# A nanobody against a SPOR domain

A tryptophan offers its broad aromatic ring from a strand of the target, a SPOR domain-containing protein from the Bacteroidota/Chlorobiota group. The binder is a nanobody modelled against this surface. All structures and outcomes here come from computation, and none has been checked by experiment.

Target sequence: MYTVQVGAFGRAPNALGVQRLVKKHFGTLPVFNNFQAEDKLYRVSIGKFETRKEASALRRRLLRSDSTSYAQCWVTYIKR

Starting nanobody: EVQLVESGGGLVQAGGSLRLSCVASGITIGNKPFAWYRQPPGNERDWVATIQPGHVDYADSVKGRFTVSRDNAKNTLYLQMNSLEPEDTATYYCWDIPNRIWGQGTLVTVSS

In silico complex, binder last:
Amino acid sequence: MYTVQVGAFGRAPNALGVQRLVKKHFGTLPVFNNFQAEDKLYRVSIGKFETRKEASALRRRLLRSDSTSYAQCWVTYIKR
Amino acid sequence: EVQLVESGGGLVQAGGSLRLSCVASGITIGNKPFAWYRQPPGNERDWVATIQPGHVDYADSVKGRFTVSRDNAKNTLYLQMNSLEPEDTATYYCWDIPNRIWGQGTLVTVSS
């Protein structure tokens, strides 16, 4: 499965804030907030797609909506 | 082929300053999200700072004393460390968040 990561945060409240904002603006899509042990970062992502192409389309939509906030959002693979 | 190489570490007196560099090769730093970490002797690697578009943040222990920046012309990430304290003694690493690549580390020793 593929998703679009919109940020990575050292502080849980910052990740929660971004998760809430993204959910408010893109409420029909699932929004995830996952803590990763490797780097101890809270990673916020939006969407869950079968193909990289679908995730890339969402990434472009995010950039069109707010090019500053989503300037370096990235597509990543989720094994689970 | 992608490498991150930190430099600028060394021995410094408490109250002093150092600037660390993280030079990237095989990738362009650009606006990509990066972070700094440190590993004090005998301890886990801890988050220090994150830089990404629209968001720069620091751990409470370094806030106001450390500043992260980047120079895209030199493909280099910086960590300016001021008002250093003995508890800042650690090996410092840069981290490419999307690609999950650690740098090699640079040792900073702060003497009292």

Numbering runs sequentially along each chain, without an antibody scheme, and residues belong to the binder unless assigned to the target. Initially, the binding loops CDR1 and CDR3 meet target Trp74, CDR2 reaches target Arg11 and Asn14, and the framework contacts target Asp39 and Lys40. Each trial mutates the best design so far, called the template, and is compared with it.

## CDR1 and CDR2 around target Phe9 and Gln72

Trial 1. What does p.His55Tyr do in CDR2?

Prediction: The mutation is predicted to be tolerated, with no clear gain, and the template stays. Tyrosine lies against target Phe9 and Asn14 as histidine does, and adds a hydrogen bond to the asparagine. That bond may merely replace one with water.

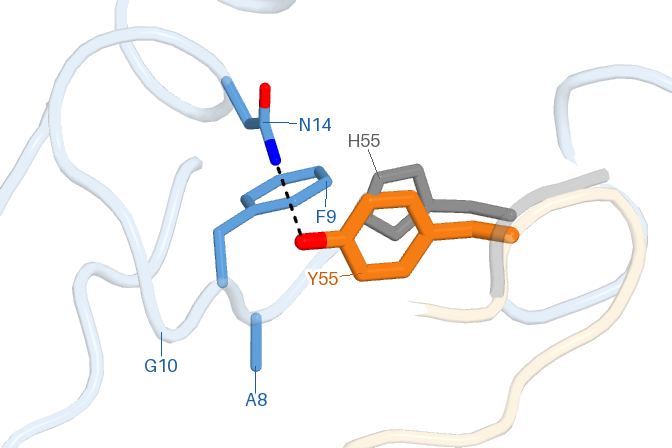
Mutation p.His55Tyr, with the old side chain gray, the new one orange, and target residues including Phe9 and Asn14 blue. These views use one predicted model apiece and draw its polar contacts as dashes; only those that persist from model to model count as bonds in the text.

Trial 2. How does p.Pro33Leu in CDR1 fare?

Prediction: The variant is a poorer predicted binder. Leucine keeps proline's contact with target Trp74 and also reaches target Ala8 and Gln72. However, Gln52 loses its hydrogen bond to the backbone of target Ala8, and His55 leaves target Phe9. The larger side chain seems to unsettle CDR2.

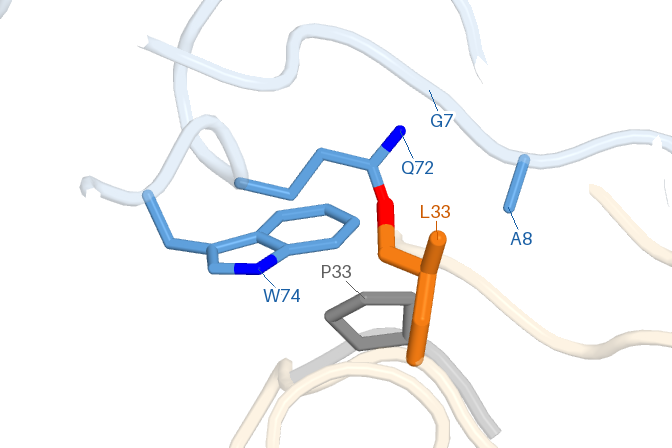
Mutation p.Pro33Leu with target Ala8, Gln72 and Trp74.

Trial 3. What follows from placing an aromatic ring in CDR2 with p.Pro53Phe?

Prediction: Predicted affinity is about level, so the template is unchanged. Like proline, phenylalanine rests against target Gln72, which gains backbone hydrogen bonds with binder positions 31 and 53. Meanwhile, His55 loses target Phe9 and Arg100 loses its bond to target Gln36, so gains and losses may cancel.

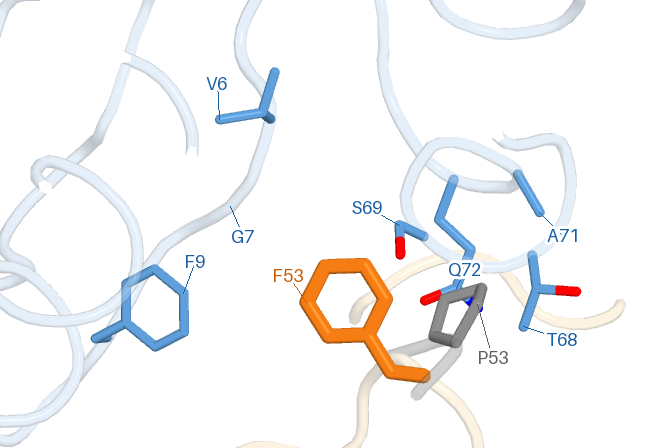
Mutation p.Pro53Phe with target Phe9, Ala71 and Gln72.

Trial 4. What happens when p.Lys32Ser removes a charge from CDR1?

Prediction: The variant roughly ties in the prediction and is not retained. Neither residue holds a lasting contact with the target, which probably explains the indifference, although Arg100 again loses its bond to target Gln36.

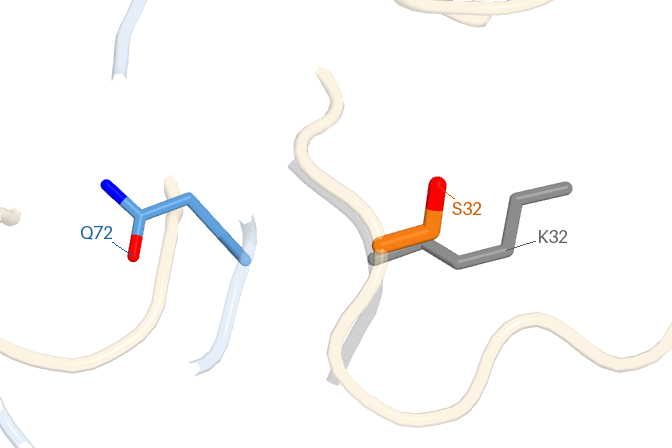
Mutation p.Lys32Ser with target Gln72.

## The surfaces at target Trp74 and Arg11

Trial 5. How does CDR3 respond to p.Pro98Asp?

Prediction: The modelled interface deteriorates. Proline's ring sits against target Trp74, whereas aspartate only grazes it, and Arg100 loses its salt bridge to target Glu38. A short, charged side chain probably offers the aromatic ring too little nonpolar surface.

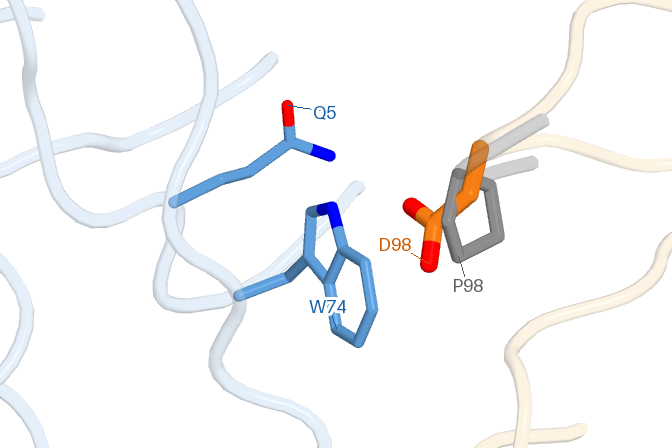
Mutation p.Pro98Asp with target Gln5 and Trp74.

Trial 6. What is the effect of p.Asp57Thr in CDR2?

Prediction: The mutation is predicted to be severely damaging. Aspartate forms a salt bridge with target Arg11 and a hydrogen bond with target Asn14. The variant cannot be placed reliably, so its contacts are unknown, but losing the carboxylate is a plausible cause.

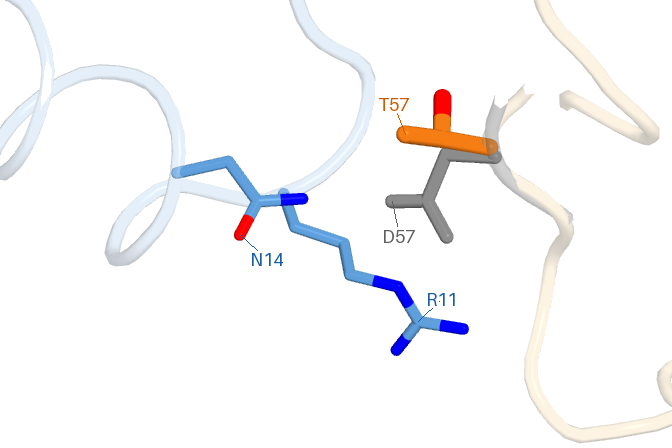
Mutation p.Asp57Thr, overlaid on the earlier design's pose, with target Arg11 and Asn14.

Trial 7. Where does p.Pro98Arg in CDR3 leave the design?

Prediction: It comes out ahead in the prediction and becomes the template. Arginine contacts target Trp74 just as proline does, so the contacts alone do not explain the gain. Its long chain and flat, charged tip may both suit an aromatic neighbour.

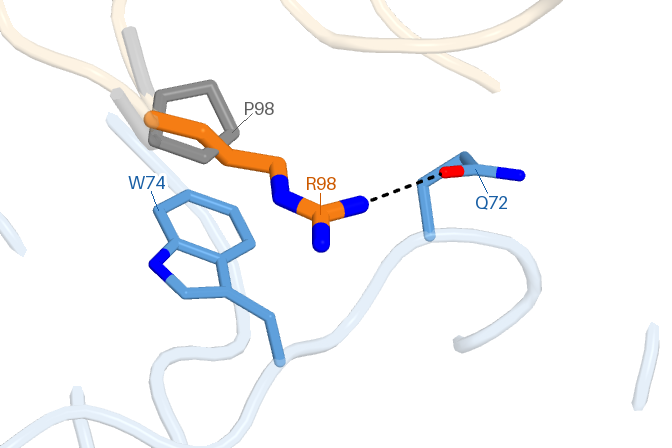
Mutation p.Pro98Arg with target Gln72 and Trp74.

Trial 8. What results from combining p.Gln52Arg and p.Tyr58Trp in CDR2 with p.Ile97Met in CDR3?

Prediction: Predicted affinity decreases sharply. In the template, Gln52 bonds to the backbone of target Ala8, the Tyr58 backbone bonds to target Arg11, and Ile97 nestles among target Ala8, Leu41 and Trp74. The variant has no dependable binding geometry, and no single mutation can be blamed.

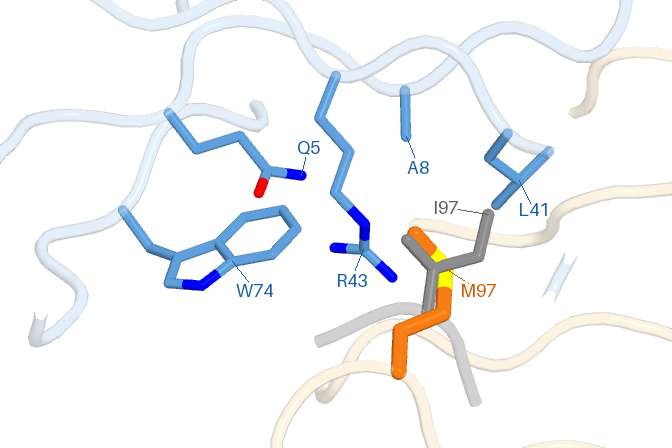
Mutation p.Ile97Met with target Ala8, Leu41, Arg43 and Trp74.

Trial 9. How do p.Ala59Phe in CDR2 and p.Ile97Pro and p.Arg100His in CDR3 act together?

Prediction: They give a far poorer predicted binder, whose placement is uncertain. The template's Ala59 only brushes target Arg11, but Ile97 supplies hydrophobic packing and Arg100 pairs with target Glu38. Disturbing both CDR3 contacts could be costly, though the three effects cannot be separated.

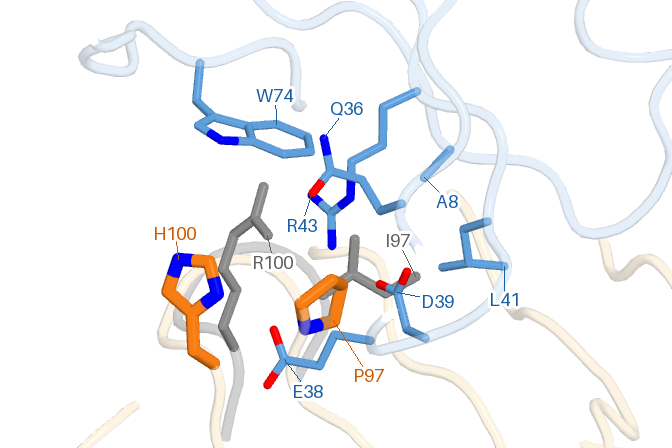
Mutations p.Arg100His and p.Ile97Pro, overlaid on the earlier design's pose, with target Glu38, Leu41 and Trp74.

Trial 10. What does lengthening a CDR2 acid with p.Asp57Glu do?

Prediction: Predicted affinity increases, and the mutation joins Arg98 in the template. Glutamate gives up the salt bridge to target Arg11 but hydrogen-bonds to the backbone of target Gly10 and Arg11. It keeps the bond to target Asn14 and now lies against that residue and target Phe9. The extra methylene apparently brings the carboxylate within reach of the loop's backbone.

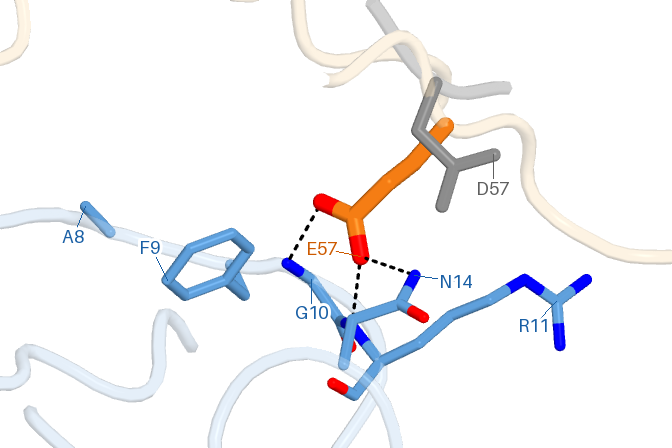
Mutation p.Asp57Glu with target Phe9, Gly10, Arg11 and Asn14.

## CDR3 around target Leu41

Trial 11. How does the site respond to p.Ile97Tyr?

Prediction: The modelled interface deteriorates greatly. Tyrosine retains isoleucine's contacts with target Ala8, Leu41 and Trp74 and its backbone bond to target Arg43, and also leans on that arginine. Yet Pro33 loses target Trp74. The bulky ring may crowd the site, although the contacts hardly explain so large a drop.

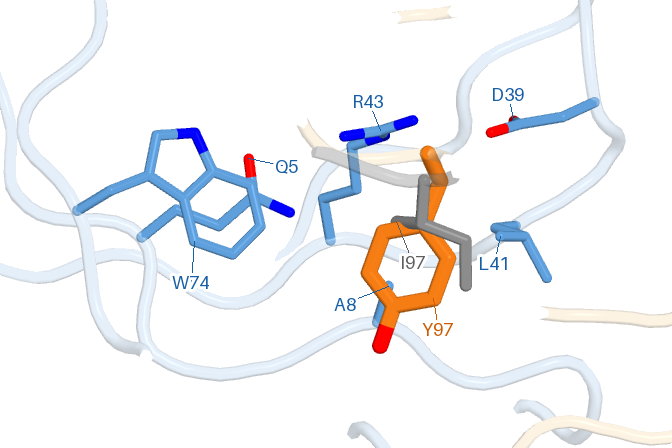
Mutation p.Ile97Tyr with target Ala8, Leu41, Arg43 and Trp74.

Trial 12. What comes of p.Asn31Arg in CDR1 with p.Trp95Asp and p.Arg100Thr in CDR3?

Prediction: The variant falls far behind in the prediction. Trp95 covers target Glu38 and Asp39 and hydrogen-bonds to the latter, while aspartate makes no stable contact, possibly repelled by those acids. Thr100 cannot keep the salt bridge to target Glu38, and Ile97 slips off target Ala8. Position 31 stays marginal, so the CDR3 pair seems the likelier cause.

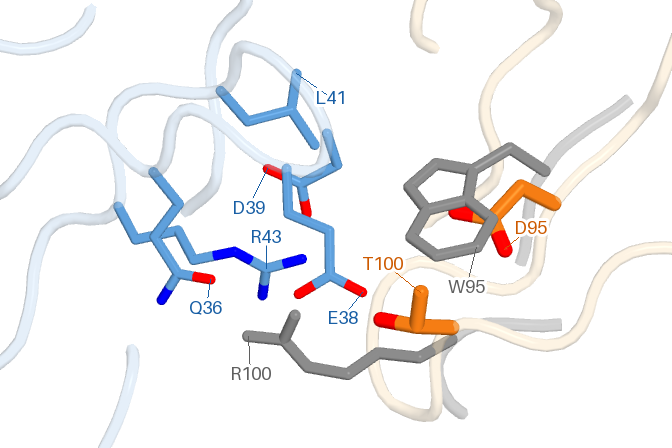
Mutations p.Trp95Asp and p.Arg100Thr with target Glu38, Asp39 and Arg43.

Trial 13. What does p.Ile97Pro do alone?

Prediction: Predicted affinity decreases. Proline keeps target Ala8 and the backbone bond to target Arg43 but no longer reaches target Leu41 or Trp74. New contacts between Gln52 and target Gln72 apparently fail to repay the lost hydrophobic packing.

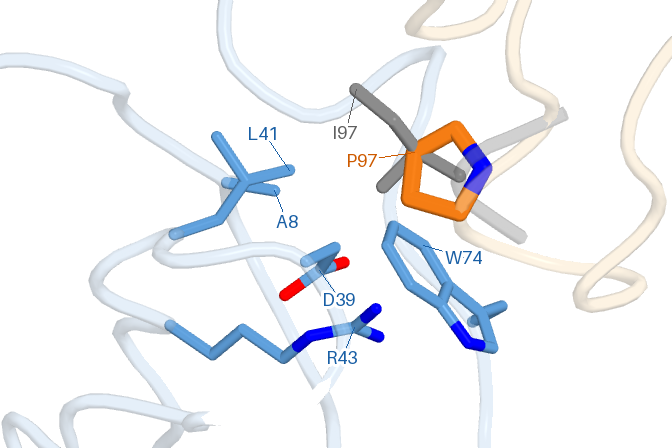
Mutation p.Ile97Pro with target Ala8, Leu41 and Trp74.

Trial 14. How does an exchange of isomers, p.Ile97Leu, turn out?

Prediction: It is predicted to be damaging. Leucine holds target Leu41 and the backbone bond to target Arg43 but loses target Ala8 and Trp74, while Glu57 stops resting against target Asn14. Since the isomers match in size, the position of the branch probably matters.

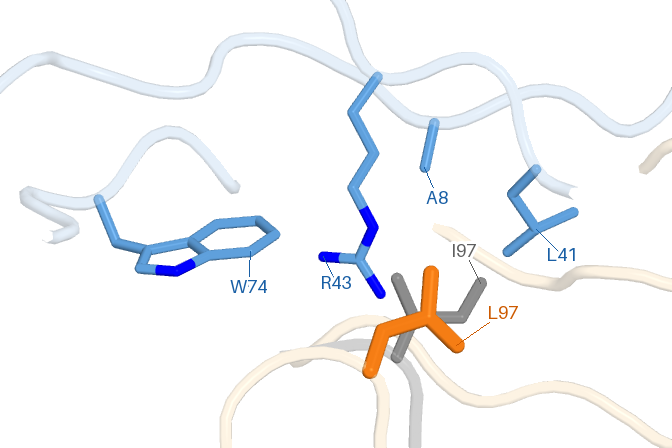
Mutation p.Ile97Leu with target Ala8, Leu41 and Trp74.

## The target's stretch from Ser69 to Trp74

Trial 15. What happens when p.Pro53Asp adds a charge to CDR2?

Prediction: The result is a much poorer predicted binder. Proline sits against target Gln72, whereas aspartate only skims target Ala71 and Gln72. Packing is also lost between His55 and target Phe9, and between Glu57 and target Asn14. Since phenylalanine is tolerated in trial 3, this position seems to prefer nonpolar side chains.

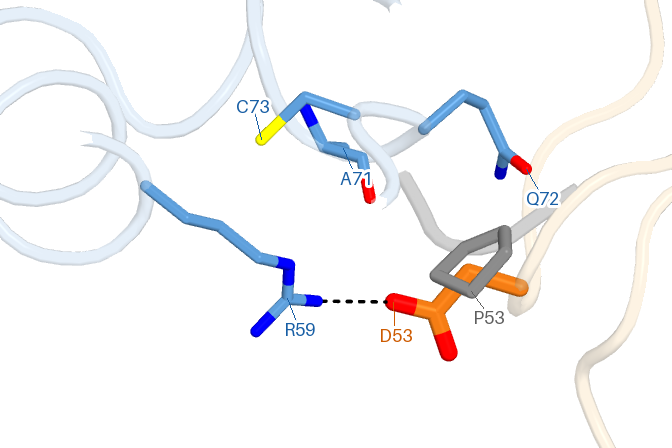
Mutation p.Pro53Asp, with the old binder overlaid on the new pose, beside target Ala71 and Gln72.

Trial 16. What is the joint effect of p.Gly54Ala and p.Val56Ile in CDR2 and p.Arg98Glu in CDR3?

Prediction: The modelled interface improves, and all three enter the template. Unlike glycine, Ala54 engages the target, touching its Ser69 and making a backbone hydrogen bond to its Gln72. Gln52 gains packing against target Ala8 and Gln72, and Asn31 against target Ala71. Position 56 still has no lasting contact. Glu98 stays on target Trp74 as arginine does, suggesting that reach matters more than charge there. No mutation can be credited individually.

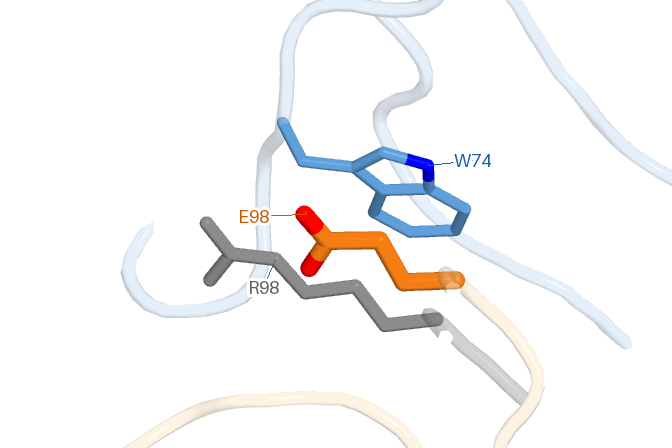
Mutation p.Arg98Glu with target Trp74.

Trial 17. How does p.Asn31Val in CDR1 fare alongside p.Ile97Leu and p.Glu98Lys in CDR3?

Prediction: Predicted affinity decreases steeply. Position 31 loosens its contact with target Ala71, Leu97 again misses target Ala8 and Trp74, and Ala54 loses its bond to target Gln72, despite new contacts elsewhere. Lys98 remains against target Trp74. Trial 14 suggests that leucine contributes, but the shares of the other mutations are unresolved.

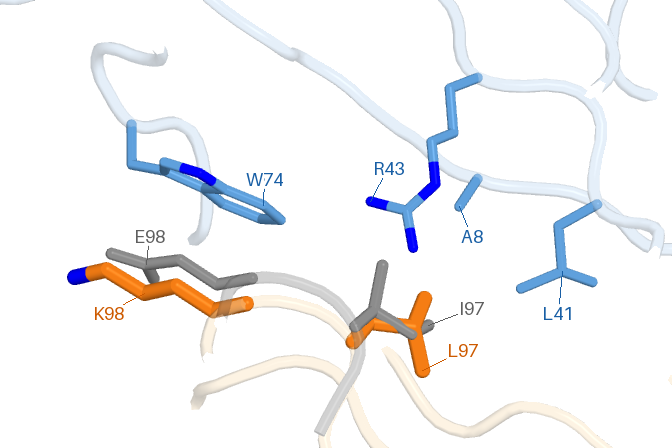
Mutations p.Ile97Leu and p.Glu98Lys with target Ala8, Leu41 and Trp74.

## The whole interface

The best design comes from trial 16 and is a far better predicted binder than the start. It carries p.Gly54Ala, p.Val56Ile, p.Asp57Glu and p.Pro98Glu.

Final nanobody: EVQLVESGGGLVQAGGSLRLSCVASGITIGNKPFAWYRQPPGNERDWVATIQPAHIEYADSVKGRFTVSRDNAKNTLYLQMNSLEPEDTATYYCWDIENRIWGQGTLVTVSS

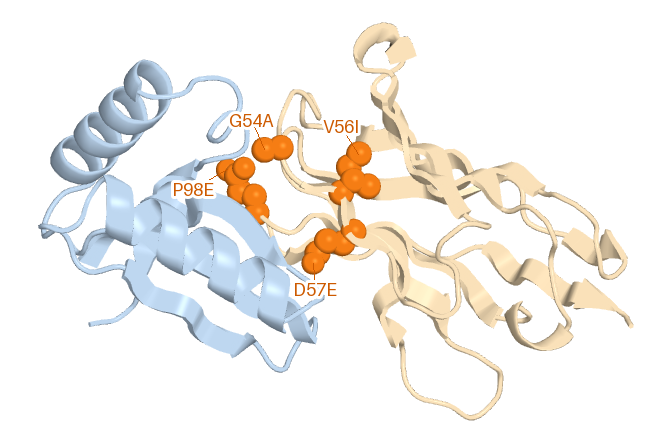
The final complex, with the target pale blue, the binder pale orange and side chains that differ from the start as orange spheres.

The predictions favor isoleucine at binder position 97, fitted among target Ala8, Leu41 and Trp74, and glutamate at 57, reaching the backbone of target Gly10 and Arg11. They favor a side chain at 98 that can lie against target Trp74, apparently with either charge, and a nonpolar one at 53 beside target Gln72. Ala54 extends that contact, though its benefit is seen only in combination.

The best design also keeps Trp95 and Arg100 against the target's acidic Glu38–Asp39 loop, with support only from combined mutations. Its framework contacts are never varied.

The predictions disfavor aspartate at 53 or 98, threonine at 57, leucine at 33, and tyrosine, proline or leucine at 97. Added bulk is best avoided where its new contacts come at the expense of a neighbouring loop's.